The target is a lipoprotein from Bacillus, possibly a single domain of it. Its binding site is a face of β-strands, rich in acidic and aromatic side chains, together with an adjoining loop that carries a proline and a phenylalanine.

Target sequence: MKKFITLFIIILGLSGCSEEKFESYKEADQHLMKEIADGKIDLNKVNDKYTAEGTKISEDEFDSLKKYSKLHFEDDGIEITRDDNVTHIQEKPTEAFGTDMNIYWKYENGTYKIEKIENYE

The starting design was a 66-residue minibinder that laid its first helix across the strands and its second against the loop.

Starting binder sequence: NPAFGLPLPTLYALYSLITQAQFQVRKANYGEVDPEVEAAFRAIKRILKEAILEAREEEAREEAEQ

Backbone model:
Amino acid sequence: MKKFITLFIIILGLSGCSEEKFESYKEADQHLMKEIADGKIDLNKVNDKYTAEGTKISEDEFDSLKKYSKLHFEDDGIEITRDDNVTHIQEKPTEAFGTDMNIYWKYENGTYKIEKIENYE
Amino acid sequence: NPAFGLPLPTLYALYSLITQAQFQVRKANYGEVDPEVEAAFRAIKRILKEAILEAREEEAREEAEQ
């Protein structure tokens, strides 16, 4: 009994090493945007690692996140506002005018996951 | 005149204020905002966008004349 529990914990621990736990939604959105900007994550992986149970983001929403992630890291071209588990992303008016986006975060299973994204024009 | 005689920094500040207000309304309603309210925000932001673009063009013309 004890040996099986120990082995099970080790297996879960290894999976946990590959699945990041965030202490805040701010950390989660920063890490997500960095992974997208670095080309290290695709839509399927975002829906596997970053979305709450029963939530999937669309290809259009992911394409918007890619645009904003690139603008954020390459050009400092977005404004981000974070309040009450919501991340708001908008292109800076000094550069260009684009759509804006809200990411609604939910605490789930010891970390923060995307519950909803709204793209606005 | 879309610039309303306002300097660019003031126009940027107004655009940011409207964007912040819009975000707070969306957040409070979890994205379920009355379409008429959303349309009002879009109209104000479009007016400000036009003013900013006009003010930028005027600045570019003035710099080209230096």
């Amino acid at each position: 009994m004890k040996k099986f529990i120990t082995l099970f914990i080790i297996i879960l621990g290894l999976s946990g090493c590959s699945e990041e736990k965030f202490e805040s939604y701010k950390e989660a959105d920063q890490h997500l945007m960095k992974e997208i900007a670095d080309g290290k994550i695709d839509l399927n992986k975002v829906n596997d690692k970053y979305t709450a149970e029963g939530t999937k983001i669309s290809e259009d929403e992911f394409d918007s996140l890619k645009k904003y992630s690139k603008l954020h890291f390459e050009d400092d071209g977005i404004e981000i506002t974070r309040d009450d588990n919501v991340t708001h992303i908008q292109e800076k008016p000094t550069e260009a005018f684009g759509t804006d986006m809200n990411i609604y975060w939910k605490y789930e299973n010891g970390t923060y996951k995307i519950e909803k994204i709204e793209n606005y024009e | 005149n879309p610039a309303f005689g306002l300097p660019l920094p003031t126009l940027y500040a107004l655009y940011s204020l409207i964007t912040q207000a819009q975000f707070q309304v969306r957040k409070a309603n979890y994205g379920e905002v009355d379409p008429e309210v959303e349309a009002a925000f879009r109209a104000i932001k479009r007016i400000l966008k036009e003013a900013i673009l006009e003010a930028r063009e005027e600045e570019a013309r003035e710099e080209a004349e230096q």

All structures and binding effects here were computed, and none has been tested by experiment. Each mutant was made from, and compared with, the best design so far, called the parent sequence.

## Mutant 1: position 27

Lysine 27, in the binder's first helix, was changed to methionine. It had formed salt bridges with target Asp83 and Asp84 and rested against Val86. Predicted engagement was greatly reduced, and the parent sequence was kept. The mutant could not be placed reliably on the target. Methionine is long but uncharged, so the acidic patch probably needed the positive charge.

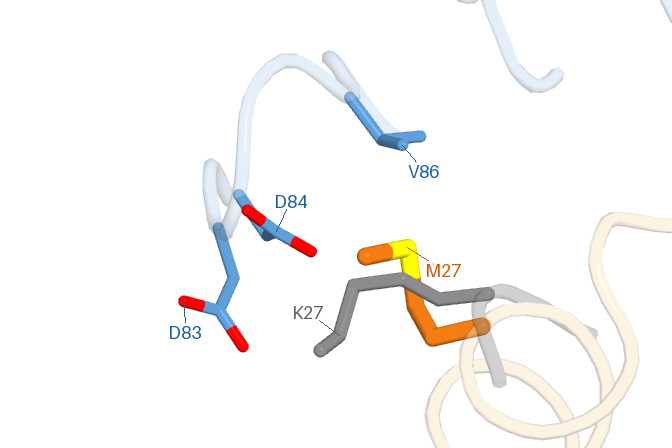
Lysine 27 to methionine near target Asp83, Asp84 and Val86, with the old side chain gray, the new one orange and target residues blue. Dashes in these pictures mark polar contacts in a single prediction; a bond that most other predictions lack is treated as absent in the text.

## Mutant 2: position 26

Arginine 26, also in the first helix, was changed to tyrosine. It had paired with target Asp100 and lain against Tyr120. Predicted binding dropped. No dependable pose emerged, though losing the salt bridge is a plausible cause.

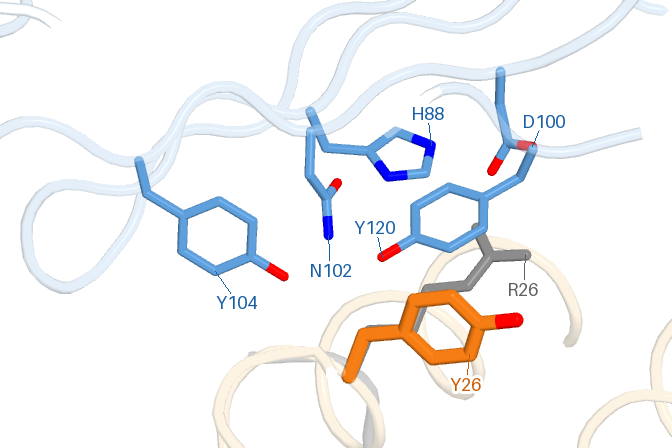
Arginine 26 to tyrosine, overlaid on the earlier pose, near target Asp100, Tyr104 and Tyr120.

## Mutant 3: position 53

In the second helix, leucine 53, which touched target Phe97, was changed to methionine. Modelled engagement intensified, and this mutant became the parent sequence. The methionine lay against target Thr94, while binder Lys45 gained a hydrogen bond to target Gln90 and binder Glu38 reached target Tyr120. The flexible side chain may have let the helix settle differently.

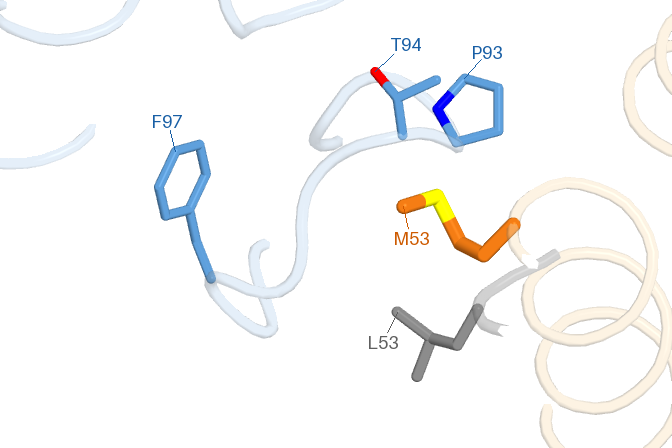
Leucine 53 to methionine beside target Pro93, Thr94 and Phe97.

## Mutant 4: positions 31, 45 and 56

The changes were glycine 31 to proline, lysine 45 to arginine and arginine 56 to alanine. The glycine, in the binder's loop, had made a backbone hydrogen bond to target Tyr104; the others had contacted target Gln90 and Thr94, respectively. In predicted binding, this was a large step backward, with no trustworthy pose. Proline restricts the backbone and lacks an amide hydrogen, so it may have disturbed the loop, but its effect was not isolated.

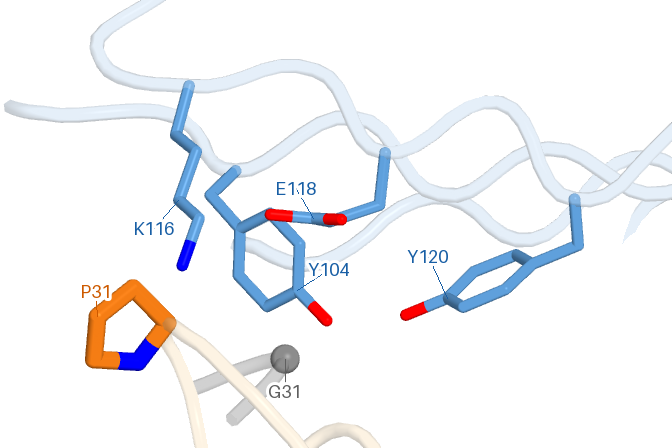
Glycine 31 to proline, overlaid on the earlier pose, near target Tyr104 and Lys116.

## Mutant 5: positions 12, 19 and 56

Tyrosine 12 was changed to asparagine, threonine 19 to leucine and arginine 56 to glutamine. Their respective target partners had been Pro93, Gln90 and Thr94. The mutant was expected to prove a far inferior binder. Its placement was uncertain, but losing the ring against the proline or the threonine's hydrogen bond could have contributed.

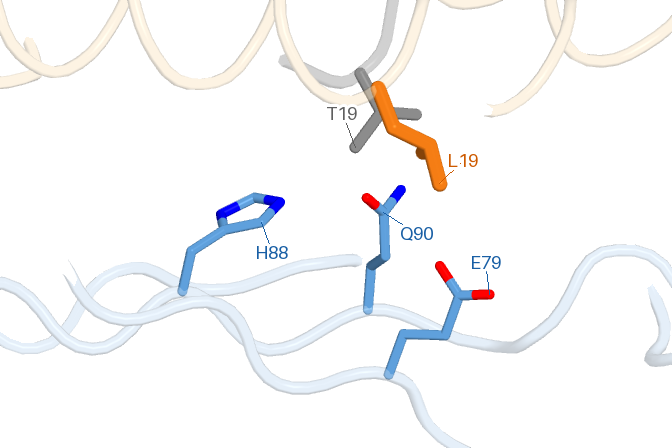
Threonine 19 to leucine near target Glu79, His88 and Gln90.

## Mutant 6: position 53

Methionine 53, which lay against target Thr94, was changed to lysine. In the model, this mutant seemed to bind less strongly than the parent sequence. The lysine found no lasting partner, and binder Lys27 lost its salt bridge to target Asp84. A charged tip probably favored water over the loop surface.

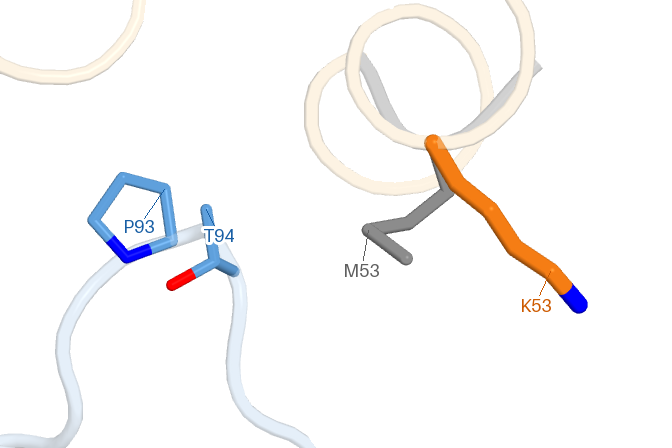
Methionine 53 to lysine beside target Pro93 and Thr94.

## Mutant 7: positions 26, 49 and 53

The changes were arginine 26 to methionine, lysine 49 to methionine and methionine 53 to leucine. On the target, the arginine had contacted His88, Asp100 and Tyr120; the lysine, Glu91, Pro93 and Glu95; and the methionine, Thr94. Computed engagement improved greatly, and all three changes were carried forward.

Binder Met49 nestled against target Pro93, Ala96 and Phe97, and binder Leu53 touched target Glu95. Binder Met26 stayed against target Tyr120 and made a backbone hydrogen bond to Tyr104, while binder Gln20 gained a hydrogen bond to target Thr81. A nonpolar residue at position 49 plausibly suited the loop, although no single change can take the credit.

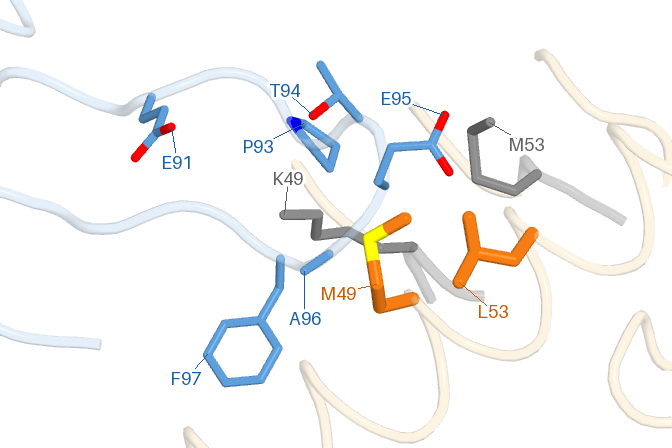
Lysine 49 to methionine and methionine 53 to leucine near target Pro93, Glu95, Ala96 and Phe97.

## Mutant 8: positions 22, 26 and 49

Glutamine 22 was changed to arginine, methionine 26 to arginine and methionine 49 to tyrosine. The glutamine had touched target Tyr120 and Glu121; the first methionine, Tyr104 and Tyr120; and the second, Pro93, Ala96 and Phe97. Predicted binding rose, making this the parent sequence.

The new residues kept those contacts. Binder Arg26 added a salt bridge to target Glu118, and binder Tyr49 a hydrogen bond to the backbone of target Phe97. Binder Lys45 also reached target Phe97, Gly98 and Glu121. Extra positive charge near acidic residues and a ring against the loop may both have helped.

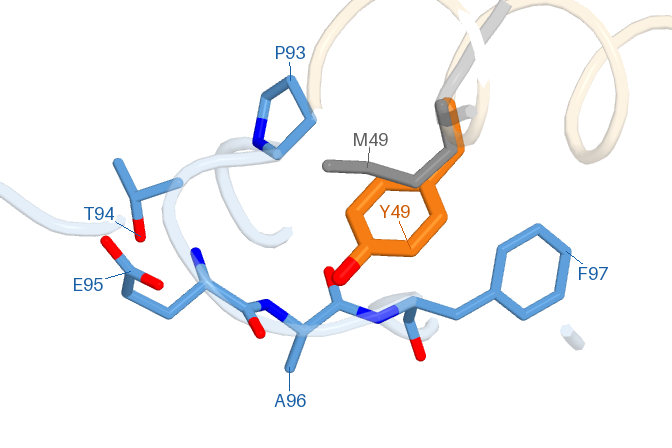
Methionine 49 to tyrosine beside target Pro93, Ala96 and Phe97.

## Mutant 9: positions 15, 16 and 22

Along the first helix, tyrosine 15 was changed to isoleucine, serine 16 to lysine and arginine 22 to isoleucine. The tyrosine had covered target Pro93, the serine had grazed Glu79, and the arginine had contacted Tyr120 and Glu121. Modelled engagement waned sharply, leaving no reliable pose. β-branched isoleucines may have lacked the reach of the residues they replaced.

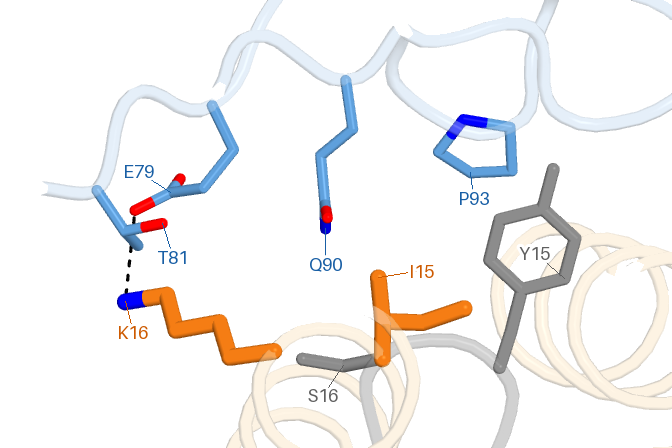
Tyrosine 15 to isoleucine and serine 16 to lysine near target Glu79, Gln90 and Pro93.

## Mutant 10: position 20

Glutamine 20, which lay against target Thr81 and hydrogen-bonded to it, was changed to leucine. For predicted binding, this was a major setback. No convincing complex was found. Leucine is similar in size but has no polar group, which suggests that the amide's hydrogen bond mattered.

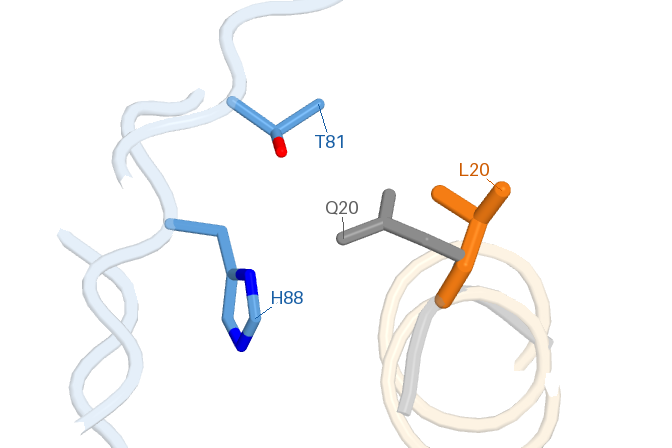
Glutamine 20 to leucine, overlaid on the earlier pose, near target Thr81 and His88.

## Mutant 11: positions 12, 45 and 53

The changes were tyrosine 12 to tryptophan, lysine 45 to valine and leucine 53 to tyrosine. The old tyrosine had touched target Pro93, and the lysine Phe97, Gly98, Asp100 and Glu121; the leucine had no consistent partner. With these installed, the binder was predicted to be inferior. Binder Trp12 still met the proline and Tyr53 only brushed the loop, while Val45 retained just target Phe97. Losing the lysine's polar contacts may explain the decline.

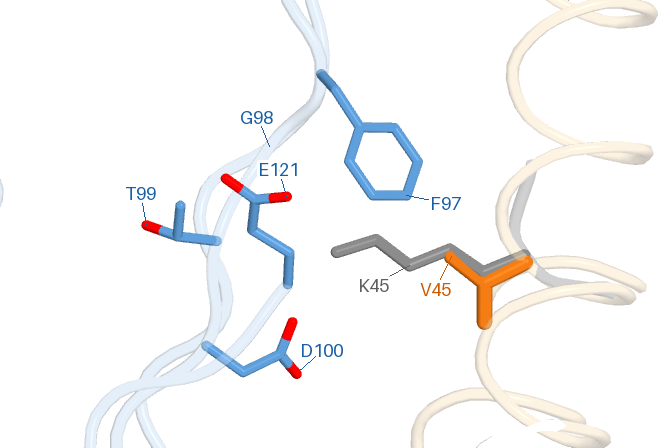
Lysine 45 to valine near target Phe97, Gly98, Asp100 and Glu121.

## Mutant 12: position 26

Arginine 26 was changed to methionine. It had paired with target Glu118 and contacted Tyr104 and Tyr120. The modelled mutant appeared to bind far less strongly and had no settled pose. Methionine had been acceptable here in mutant 7, so the value of the charge probably depended on binder positions 22 and 49, which had since changed.

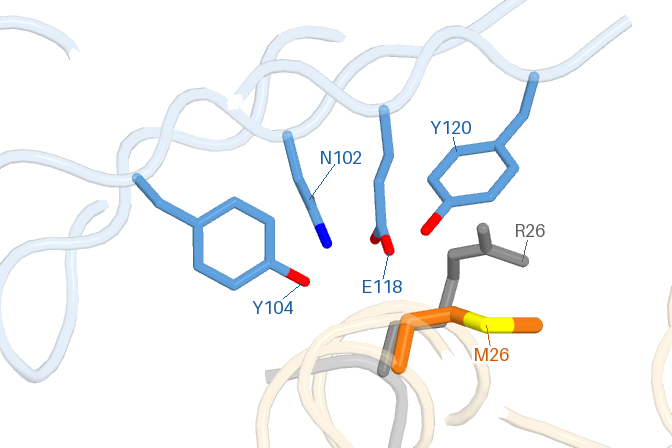
Arginine 26 to methionine near target Tyr104, Glu118 and Tyr120.

## Mutant 13: positions 19, 20 and 49

Threonine 19 was changed to arginine, glutamine 20 to glutamate and tyrosine 49 to lysine. They had touched target Gln90, Thr81 and the loop around Phe97, respectively. Predicted engagement was reduced. Binder Arg19 gained a salt bridge to target Glu79, but the glutamate scarcely reached target Thr81 and the lysine kept only Phe97. Those losses apparently outweighed the new charge pair.

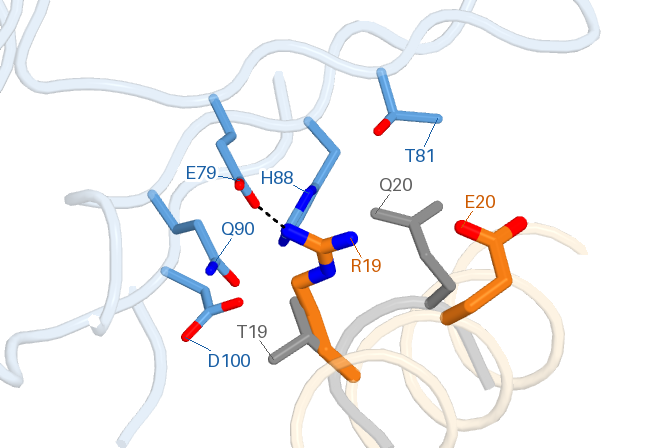
Threonine 19 to arginine and glutamine 20 to glutamate near target Glu79, Thr81 and Gln90.

## Mutant 14: positions 20, 26 and 42

The changes were glutamine 20 to isoleucine, arginine 26 to proline and arginine 42 to histidine. The glutamine had bonded to target Thr81, and the arginines had paired with Glu118 and Glu121, respectively. Computed binding dropped steeply, and the pose was unresolved. Proline probably disrupted the first helix, compounding the removal of polar contacts.

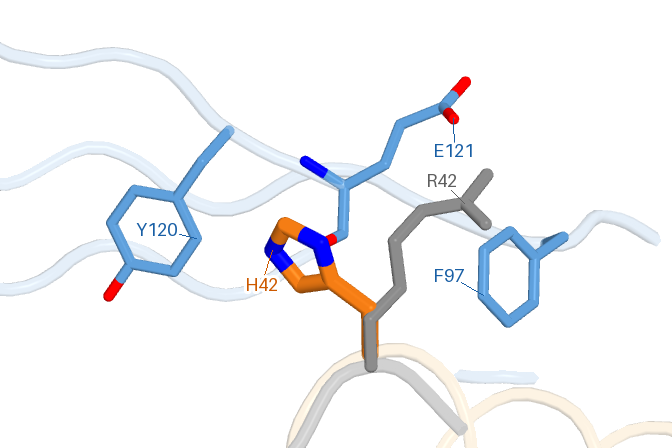
Arginine 42 to histidine, overlaid on the earlier pose, near target Phe97, Tyr120 and Glu121.

## Mutant 15: position 45

Lysine 45 was changed to isoleucine. It had paired with target Asp100, bonded to the Gly98 backbone and touched Phe97 and Glu121. Predicted engagement waned. Like valine before it, isoleucine kept only target Phe97, supporting the inference that this position benefited from a long side chain with a charged tip.

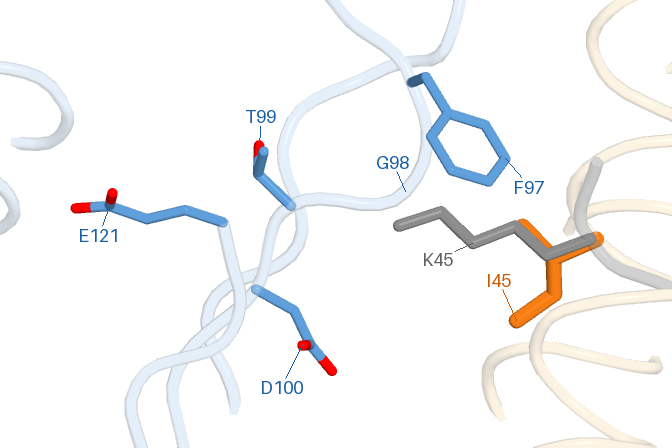
Lysine 45 to isoleucine near target Phe97, Gly98, Asp100 and Glu121.

## Mutant 16: positions 19, 46 and 49

Threonine 19 was changed to arginine, arginine 46 to tyrosine and tyrosine 49 to lysine. The threonine had touched target Gln90, the old arginine Phe97, and the old tyrosine Pro93, Ala96 and Phe97. This was a step backward in modelled binding. Binder Arg19 bonded to the target backbone and Asp100, but binder Tyr46 found no stable partner and Lys49 retained only target Phe97. Again, new polar contacts seemed not to repay poorer coverage of the loop.

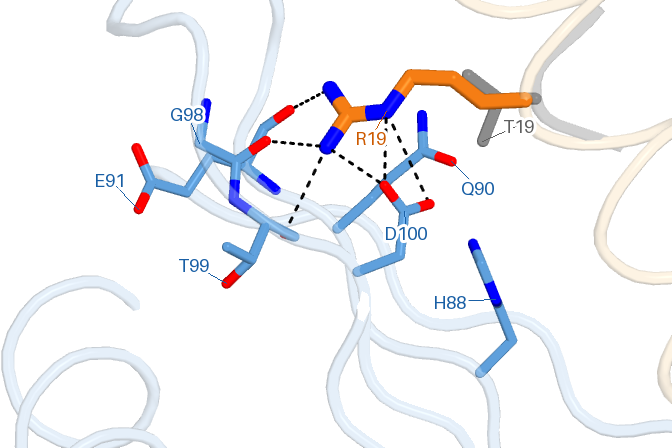
Threonine 19 to arginine near target Gln90, Glu91, Gly98, Thr99 and Asp100.

## Mutant 17: position 49

Tyrosine 49, seated against target Pro93, Ala96 and Phe97, was changed to tryptophan. The result was expected to be a much poorer binder. The tryptophan instead met target Lys67 and Leu71, outside the site, and binder Arg26 lost its backbone bond to target Tyr104. The larger ring probably did not fit the tyrosine's place, favoring a different arrangement.

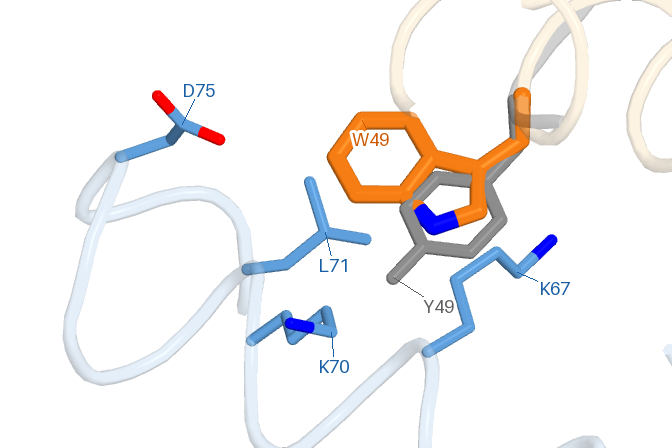
Tyrosine 49 to tryptophan, with the old binder overlaid on the new pose, near target Lys67 and Leu71.

## Mutant 18: positions 12, 20 and 23

The changes were tyrosine 12 to isoleucine, glutamine 20 to histidine and phenylalanine 23 to tyrosine. The first two had touched target Pro93 and Thr81, while the phenylalanine sat among Thr81, Asp83, Val86, His88 and Asn102. By prediction, the mutant bound far less strongly. The isoleucine lost contact, the histidine only grazed target Thr81, and the new tyrosine kept just Thr81 and His88. Its hydroxyl may have been hard to accommodate, though any of the changes could have contributed.

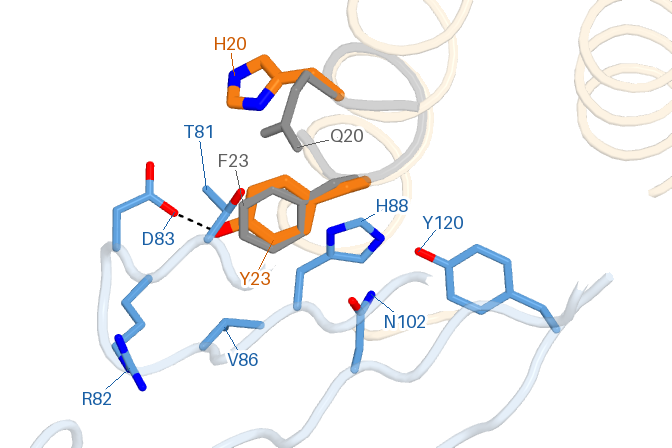
Phenylalanine 23 to tyrosine and glutamine 20 to histidine near target Thr81, Val86, His88 and Asn102.

## Mutant 19: positions 20, 23 and 26

Glutamine 20 was changed to arginine, phenylalanine 23 to valine and arginine 26 to valine. Together they had spanned the target's strands from Thr81 to Tyr120. Computed engagement was greatly reduced, with no credible pose. The short valines probably left much of that surface uncovered.

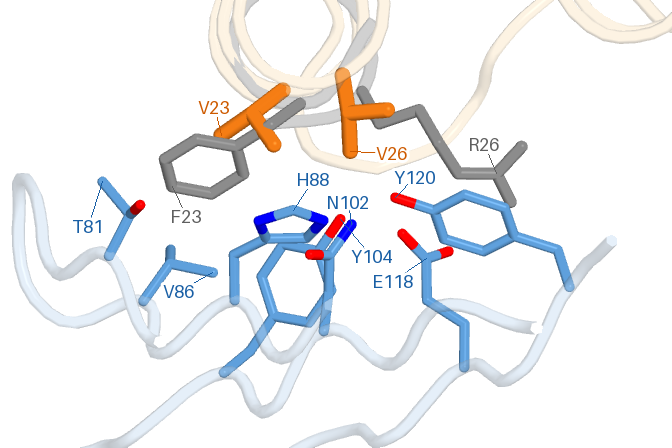
Phenylalanine 23 to valine and arginine 26 to valine, overlaid on the earlier pose, near target His88, Asn102, Glu118 and Tyr120.

## What the target wants from a binder

The best design was mutant 8, predicted to bind far better than the start. Because positions 26 and 53 had reverted, its only net changes were glutamine 22 to arginine and lysine 49 to tyrosine.

Final binder sequence: NPAFGLPLPTLYALYSLITQARFQVRKANYGEVDPEVEAAFRAIKRILYEAILEAREEEAREEAEQ

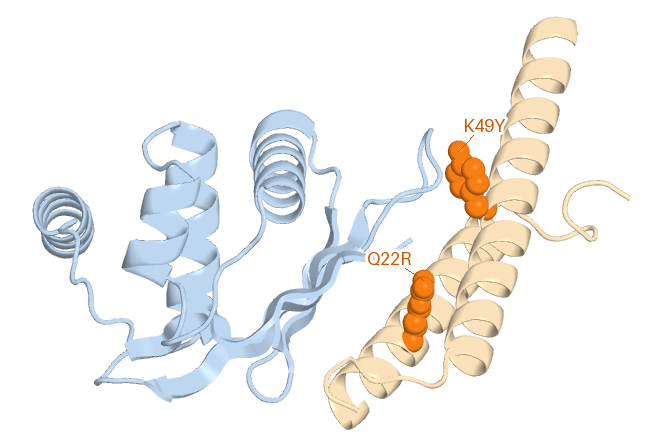
The final complex, with the target pale blue, the binder pale orange and side chains differing from the start as orange spheres.

Across the strands, the predictions favored a nonpolar ring at binder position 23 and a hydrogen-bonding amide at 20. Around these they favored long, positive side chains: binder Arg26, Lys27 and Lys45, facing target Glu118, Asp83 and Asp100, respectively. Against the target's Pro93 to Phe97 loop, they favored binder Tyr49, with methionine also accommodated. Binder Tyr12, Tyr15, Arg22, Tyr30, Gly31, Arg42 and Arg56 extended the interface, though, like Phe23, none was changed alone.

The predictions argued against replacing the polar residues at binder positions 20, 26, 27 and 45 with hydrophobic ones, and against tryptophan at 49. More tentatively, they disfavored prolines at 26 or 31, and new salt bridges gained at the cost of covering the target's loop.